Nanobody design against a bacterial DUF2185 domain-containing protein

A phenylalanine on a β-strand sat at the heart of the binding site on this target, a bacterial DUF2185 domain-containing protein. The complexes described here were computer models, and every binding outcome was predicted from them rather than measured.

Target sequence: MIEPWPFLDPRNVAVFTTQSVLENRAPILMVTHDEDDGSWQFLDGTVPKTEDGRIMGLEEIVSKDHSILELADLPEGWMAYRQTPLSPWKRMKHGSSNYEE

Starting nanobody: DVQLVESGGGLVHPGGSLRLSCAASGRTLSRLILGWFRQAPGKDREFVAAISWSRGFIYYADSVQGRFTISRDNDKNSVYLQMNSLKPEDTAVYYCAADEVKNFTSDSSGLAYWGRGTQVTVSS

Predicted structure:
Amino acid sequence: MIEPWPFLDPRNVAVFTTQSVLENRAPILMVTHDEDDGSWQFLDGTVPKTEDGRIMGLEEIVSKDHSILELADLPEGWMAYRQTPLSPWKRMKHGSSNYEE
Amino acid sequence: DVQLVESGGGLVHPGGSLRLSCAASGRTLSRLILGWFRQAPGKDREFVAAISWSRGFIYYADSVQGRFTISRDNDKNSVYLQMNSLKPEDTAVYYCAADEVKNFTSDSSGLAYWGRGTQVTVSS
């Protein structure tokens, strides 16, 4: 059991990931905290296909990669990404245009 | 404001199949995870499977992995549980349940919306 628990969300709240992340075939390189439903996603940076999408518990995903604890205060509507598992997380607003349209 | 109604339960021989349906009604389903729980006599209610309405992402309990399939039909506002290779230990009342993604947990307590249940009996 991870202590202290820094998330506002319960340890066993449902979160989204992919089969490849669960099977340790892909690293977690992108984390989103979605504003539309309050959900967390833990992805390898690719867009997941529906058939590869998985639900699991939040503490389970943190146990696979403790760097996730750093993101416990990531606000809804934000995401974090990194180029490799050894790179620092970079935060940005989710869905922000890279152009000032 | 979300109502859930299960159907499709019944009596089946071991090795048989059943398909459960959960019809959802209410405002919007897009923020929900819908799932199936079951309770056998004398046992605690246990998680079976879940699906996110908007994403279609899935989760199965170990005891049903490979035998049960959860799916959704947006046009009918329904979630289905296809149960194959049924065993006597699958005998239970099956409940459809739901909550918003940010509140959904597999421990069955605290979920906002519950159906009345449908009986599944697997017996020779």

With each chain numbered sequentially, that phenylalanine was target F16. The starting binder surrounded it with I33 from CDR1, S52, R55 and F57 from CDR2, and V101 from CDR3. Nearby, the target offered hydrophobic I55 and an acidic pair, D34 and D37. Each design edited the current lead, initially this starting nanobody.

1. Introducing R55Y+S106T gave a predicted decline in binding. In CDR2, R55 had formed salt bridges with target D34 and D37 and hydrogen bonds with S39 and Q41. Tyrosine kept only the packing against target F16, while binder position 106 in CDR3 still just grazed target N12. The lost polar network was the likelier cause, though the edits came together.

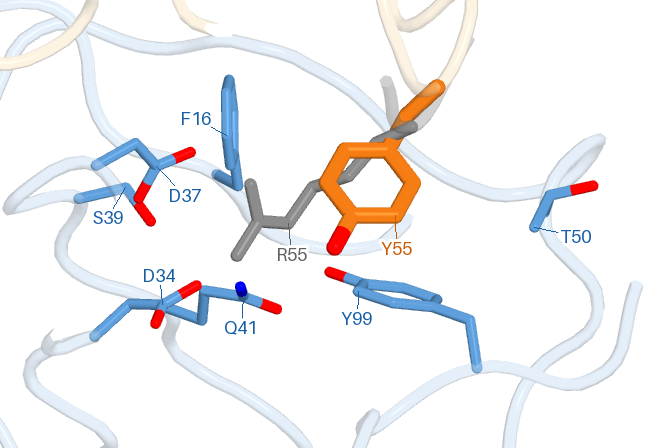
R55Y near target F16, D34, D37, S39 and Q41, with the old side chain gray, the new one orange and target residues blue. Throughout, dashed lines are the polar contacts of just the one model drawn; only those that persist from model to model count as bonds in the text.

2. The F57Q+V101Y design, set against the current lead, was predicted to be a far weaker binder. F57 had rested against target F16, P48, G53 and R54; glutamine traded this for a hydrogen bond to Q41. Binder Y101 reached more of the target, including the A14 backbone, but the pose shifted and binder S52 and R55 left F16. The new contacts apparently could not repay those losses.

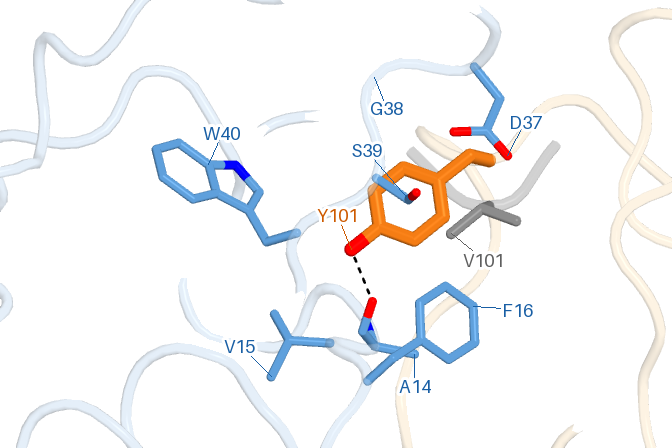
V101Y beside target A14, F16, G38 and S39.

3. With A50Q, modeled binding came out far weaker than for the current lead. This CDR2 alanine had only brushed target I55, whereas glutamine pressed against it. A larger polar side chain may have been costly to bury beside that hydrophobic residue.

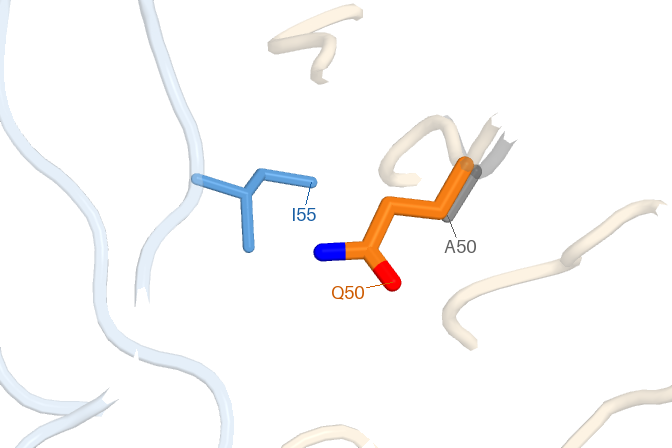
A50Q beside target I55.

4. Taken on its own, F57V appeared to disfavor predicted binding strongly. The binder could no longer be placed with confidence. Valine is hydrophobic but short, so it probably could not span the surface from target F16 to P48, G53 and R54 as the ring had.

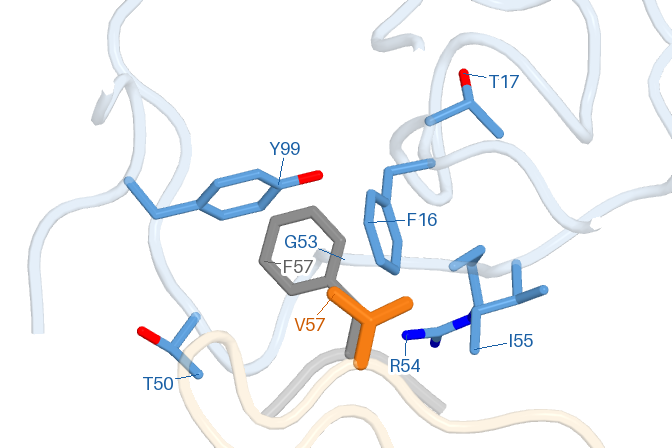
F57V with target F16, T50, G53 and R54.

5. Had the binder taken on S52Q, the expected result would have been a large loss of binding. The small CDR2 serine had sat directly against target F16, and glutamine yielded no reliable pose. There was plausibly too little room for a longer side chain.

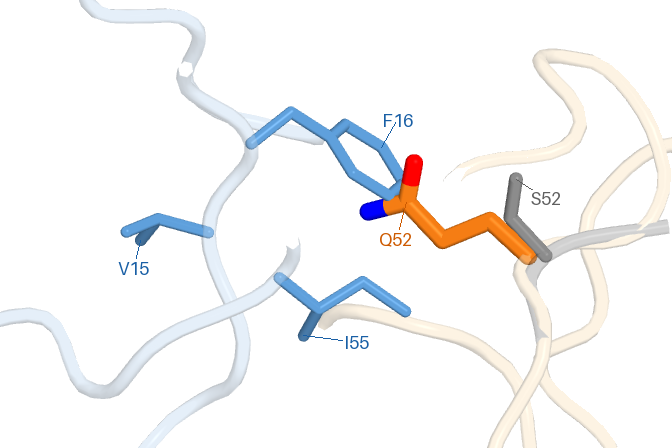
S52Q laid onto the earlier pose, near target V15, F16 and I55.

6. For I51L+Y59F, the model expected binding to fall steeply. Both CDR2 positions kept their relationship to target I55, with 51 skimming it and 59 packing against it. The contacts did not explain the drop.

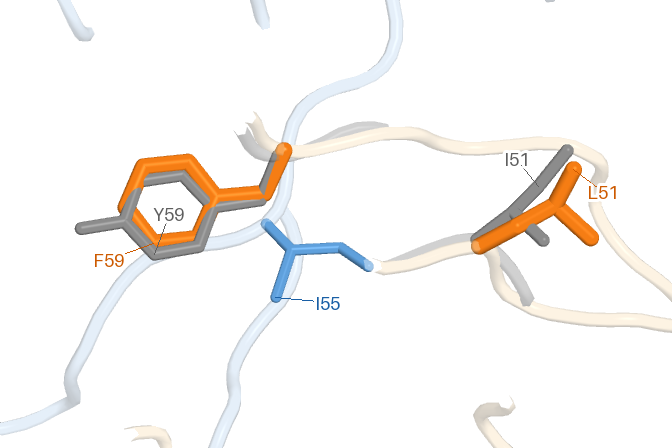
I51L+Y59F beside target I55.

7. Introducing S52L+V101I+T105L brought a steep decline in predicted binding. Binder S52 and V101 had flanked target F16, and binder T105 had leaned on target N12; with all three enlarged, no dependable complex emerged. Crowding at 52 would fit the S52Q result, but the blame could not be assigned.

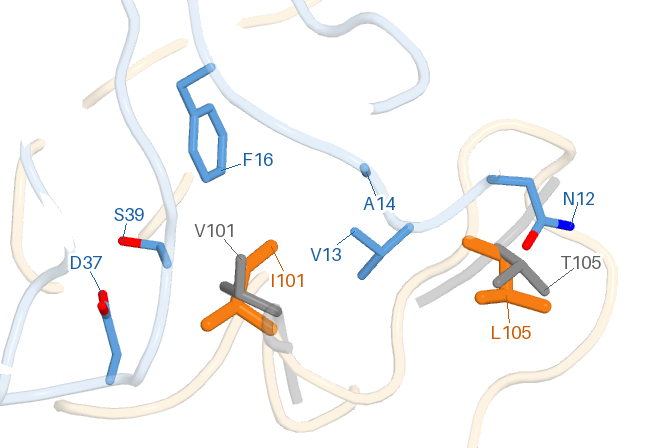
V101I+T105L with target N12, A14, F16 and S39.

8. The R55Y design, compared with the current lead, was a weaker binder in the prediction. Tyrosine again kept target F16 but gave up D34, D37, S39 and Q41, and binder I58 lost its backbone hydrogen bond to target G53. R55Y was thus sufficient for a decline without S106T, probably because a neutral ring suited this acidic patch poorly.

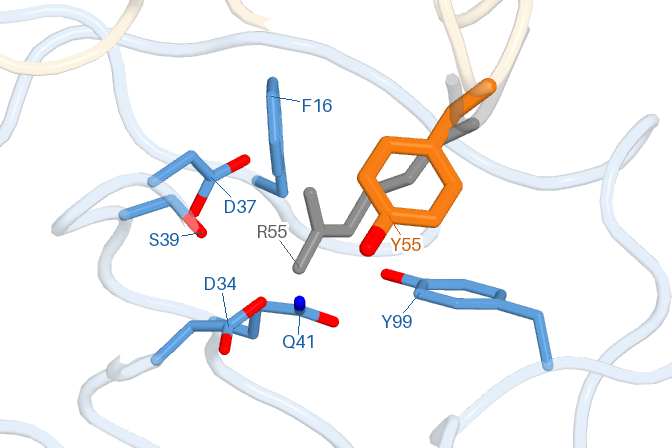
R55Y with target F16, D34, D37, S39 and Q41.

9. With I58V+E100D, computed binding came out stronger, and this design became the current lead. In CDR2, I58 had made backbone hydrogen bonds with target G53 and I55 and packed against R54. Valine showed only the I55 bond in this model, and CDR3 position 100 had no persistent target contact before or after. The contacts left the gain unexplained, and neither edit could be credited alone.

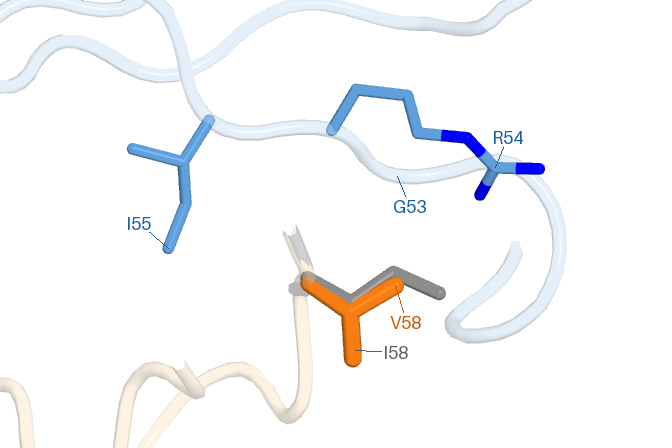
I58V alongside target G53, R54 and I55.

10. Taken as a pair, I33Y+F104A appeared to disfavor modeled binding heavily. Binder I33 had bridged target F16 and I55, while F104 in CDR3 had held target A14 through packing and a backbone hydrogen bond. The edited binder had no trustworthy pose. Added bulk at 33, lost bulk at 104, or both could have been responsible.

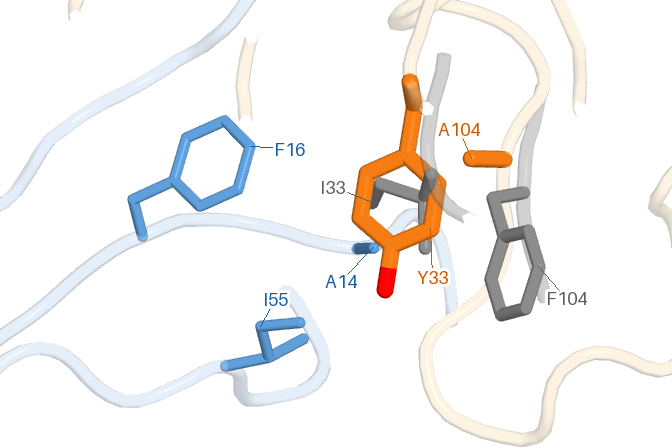
I33Y+F104A with target A14, F16 and I55.

11. Had the binder taken on R31S+R55K+Y59I, the predicted result would have been better binding, so all three edits entered the current lead. In CDR1, S31 gave up arginine's hydrogen bond to the target D36 backbone and scarcely reached D37. Binder K55 lay against target F16 and Q41, keeping the positive charge without arginine's polar bonds in this model, and binder I59 still met target I55. Arginine's full network was evidently dispensable in this combination, but the source of the gain was unclear.

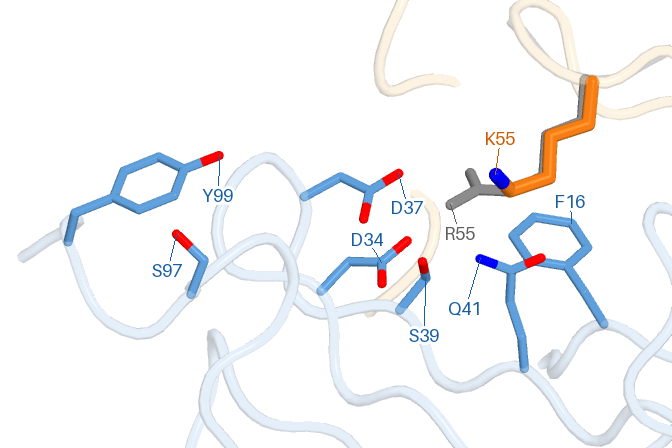
R55K with target F16, D34, D37, S39 and Q41.

12. For F57W+V101D+N103Q, the model expected binding to fall sharply. It found no convincing pose. Tryptophan may have overfilled the space held by binder F57, while aspartate at 101 would have brought negative charge toward target F16 and the acidic patch. Binder N103 had only grazed target V13, but none of these edits was isolated.

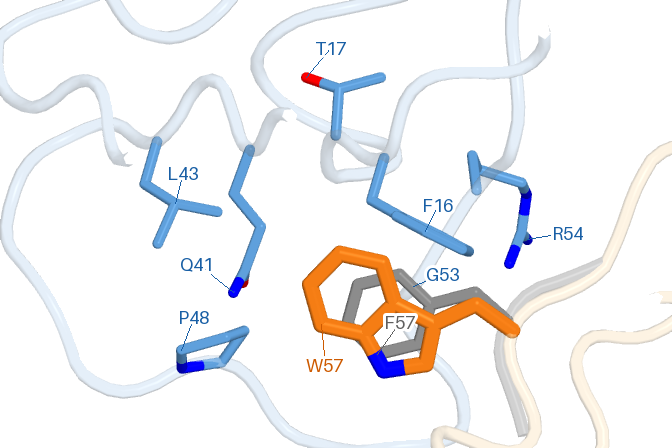
F57W with target F16, Q41, P48, G53 and R54.

13. Introducing G56S+V58L+F104T produced a large predicted decline in binding. In the current lead, G56 lightly touched target T50, V58 showed backbone bonds to both target G53 and I55, and F104 covered target A14. The new design could not be positioned reliably. Losing glycine's flexibility or the ring at 104 might have mattered, as might the leucine.

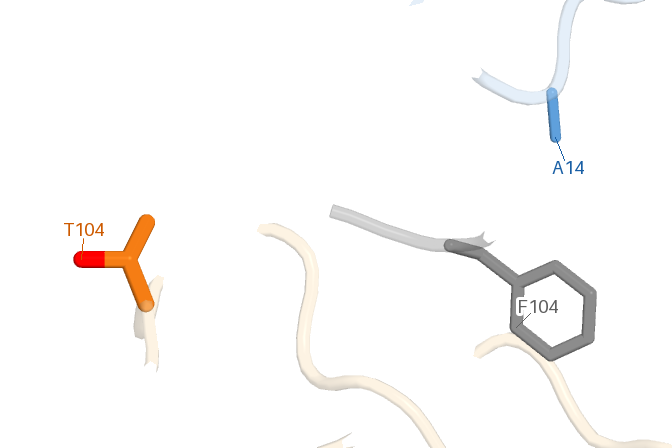
F104T laid onto the earlier pose, beside target A14.

14. The I59K design, set against the current lead, was predicted to be a stronger binder and replaced it. Lysine packed against target I55 as isoleucine had. Its hydrocarbon stem could preserve that contact while its charged tip might complement the nearby target E60. This was only an inference, since no salt bridge to E60 appeared.

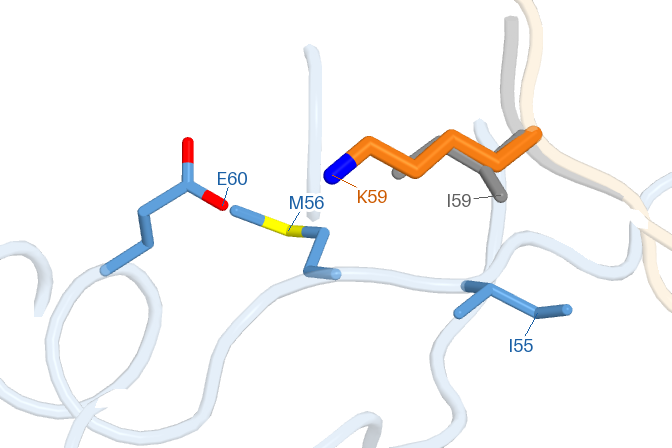
I59K near target I55, M56 and E60.

15. With F57Y+V58T+V101I, predicted binding came out weaker than for the current lead. Binder T58 kept the backbone bonds, and I101 kept valine's contacts with target F16, D37 and S39. However, Y57 touched target T50 instead of P48, and binder K55 lost target Q41. The added hydroxyl may have nudged the ring aside, though any of the edits could have contributed.

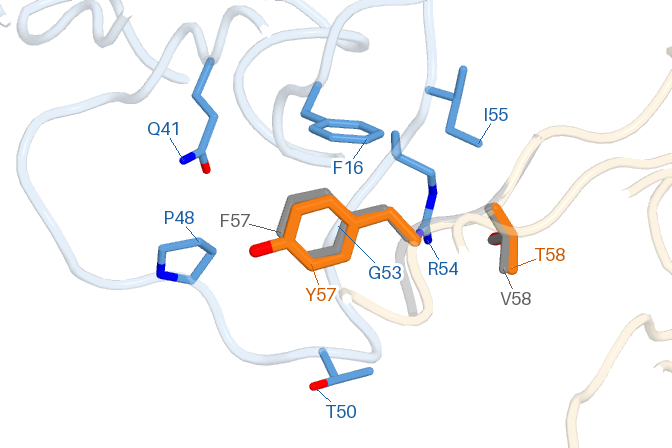
F57Y+V58T with target F16, P48, T50, G53 and I55.

16. Taken together, S54A+F104K appeared to disfavor computed binding strongly. Binder position 54 lost its faint touch on target D37. Lysine at 104 lost both the packing and the backbone bond with target A14, while binder D107 released target N12 and binder I33 left target I55. This suggested that the ring had helped seat CDR3, although S54A could not be cleared.

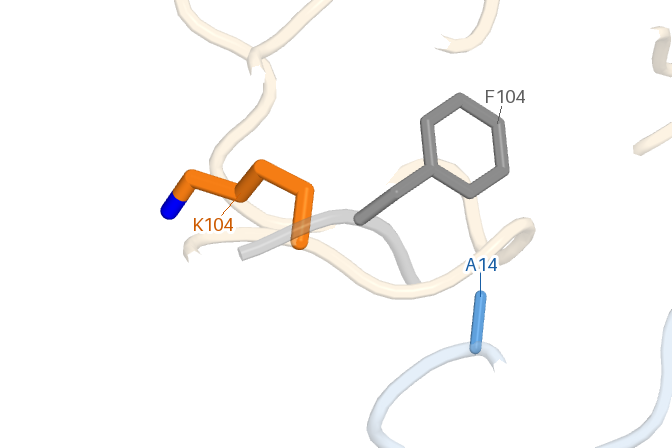
F104K beside target A14.

17. Had the binder taken on K55I, the expected result would have been a major loss of binding. In the current lead, K55 lay against target F16 and Q41 and now also formed a salt bridge with D34. Isoleucine gave no credible pose. As with tyrosine, removing a long, positively charged side chain seemed costly here.

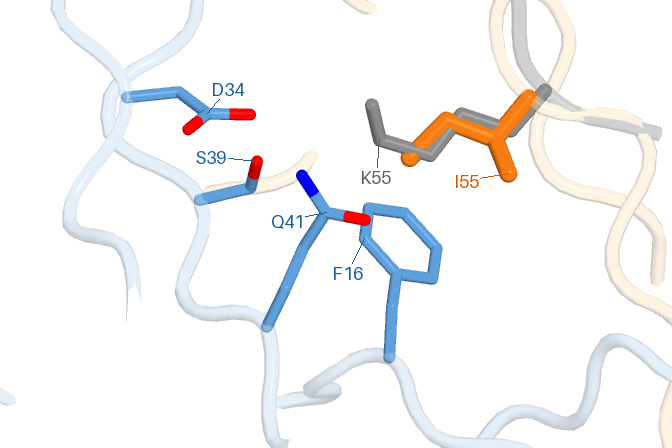
K55I laid onto the earlier pose, near target F16, D34, S39 and Q41.

The best design overall was design 14, which carried R31S+R55K+I58V+Y59K+E100D relative to the start. It was predicted to bind far better than the starting nanobody, with a confidently modeled interface.

Final sequence: DVQLVESGGGLVHPGGSLRLSCAASGRTLSSLILGWFRQAPGKDREFVAAISWSKGFVKYADSVQGRFTISRDNDKNSVYLQMNSLKPEDTAVYYCAADDVKNFTSDSSGLAYWGRGTQVTVSS

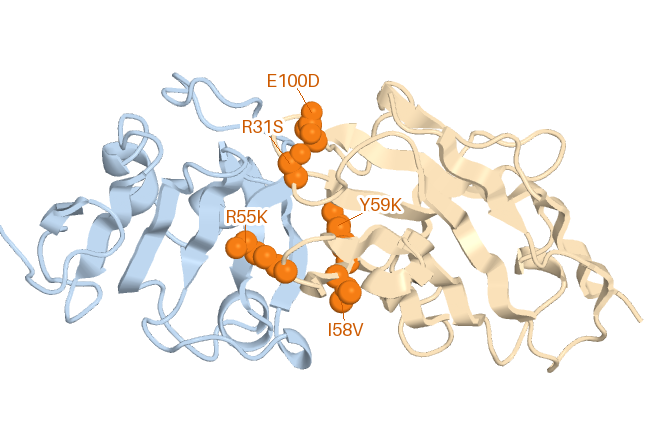
The final complex, with the target pale blue, the binder pale orange and side chains that differ from the start as orange spheres.

The predictions favored a close fit around target F16, supplied by the binder's aliphatic I33 and V101, small S52 and aromatic F57. At binder position 55 they favored lysine or arginine, able to lie against target F16 and reach the acidic patch at D34. Along target G53 to I55, they favored backbone pairing from binder V58 and a lysine at 59. In CDR3, the best design kept F104 against target A14, with T105 and D107 meeting target N12.

The clearest things to avoid, each shown by a single edit, were glutamine at binder 50 or 52, tyrosine or isoleucine at 55, and valine at 57. Every design that altered binder I33, V101 or F104 also fared worse, though always in company with other edits. Overall, the predictions favored preserving the snug packing around target F16 and keeping positive charge at binder positions 55 and 59.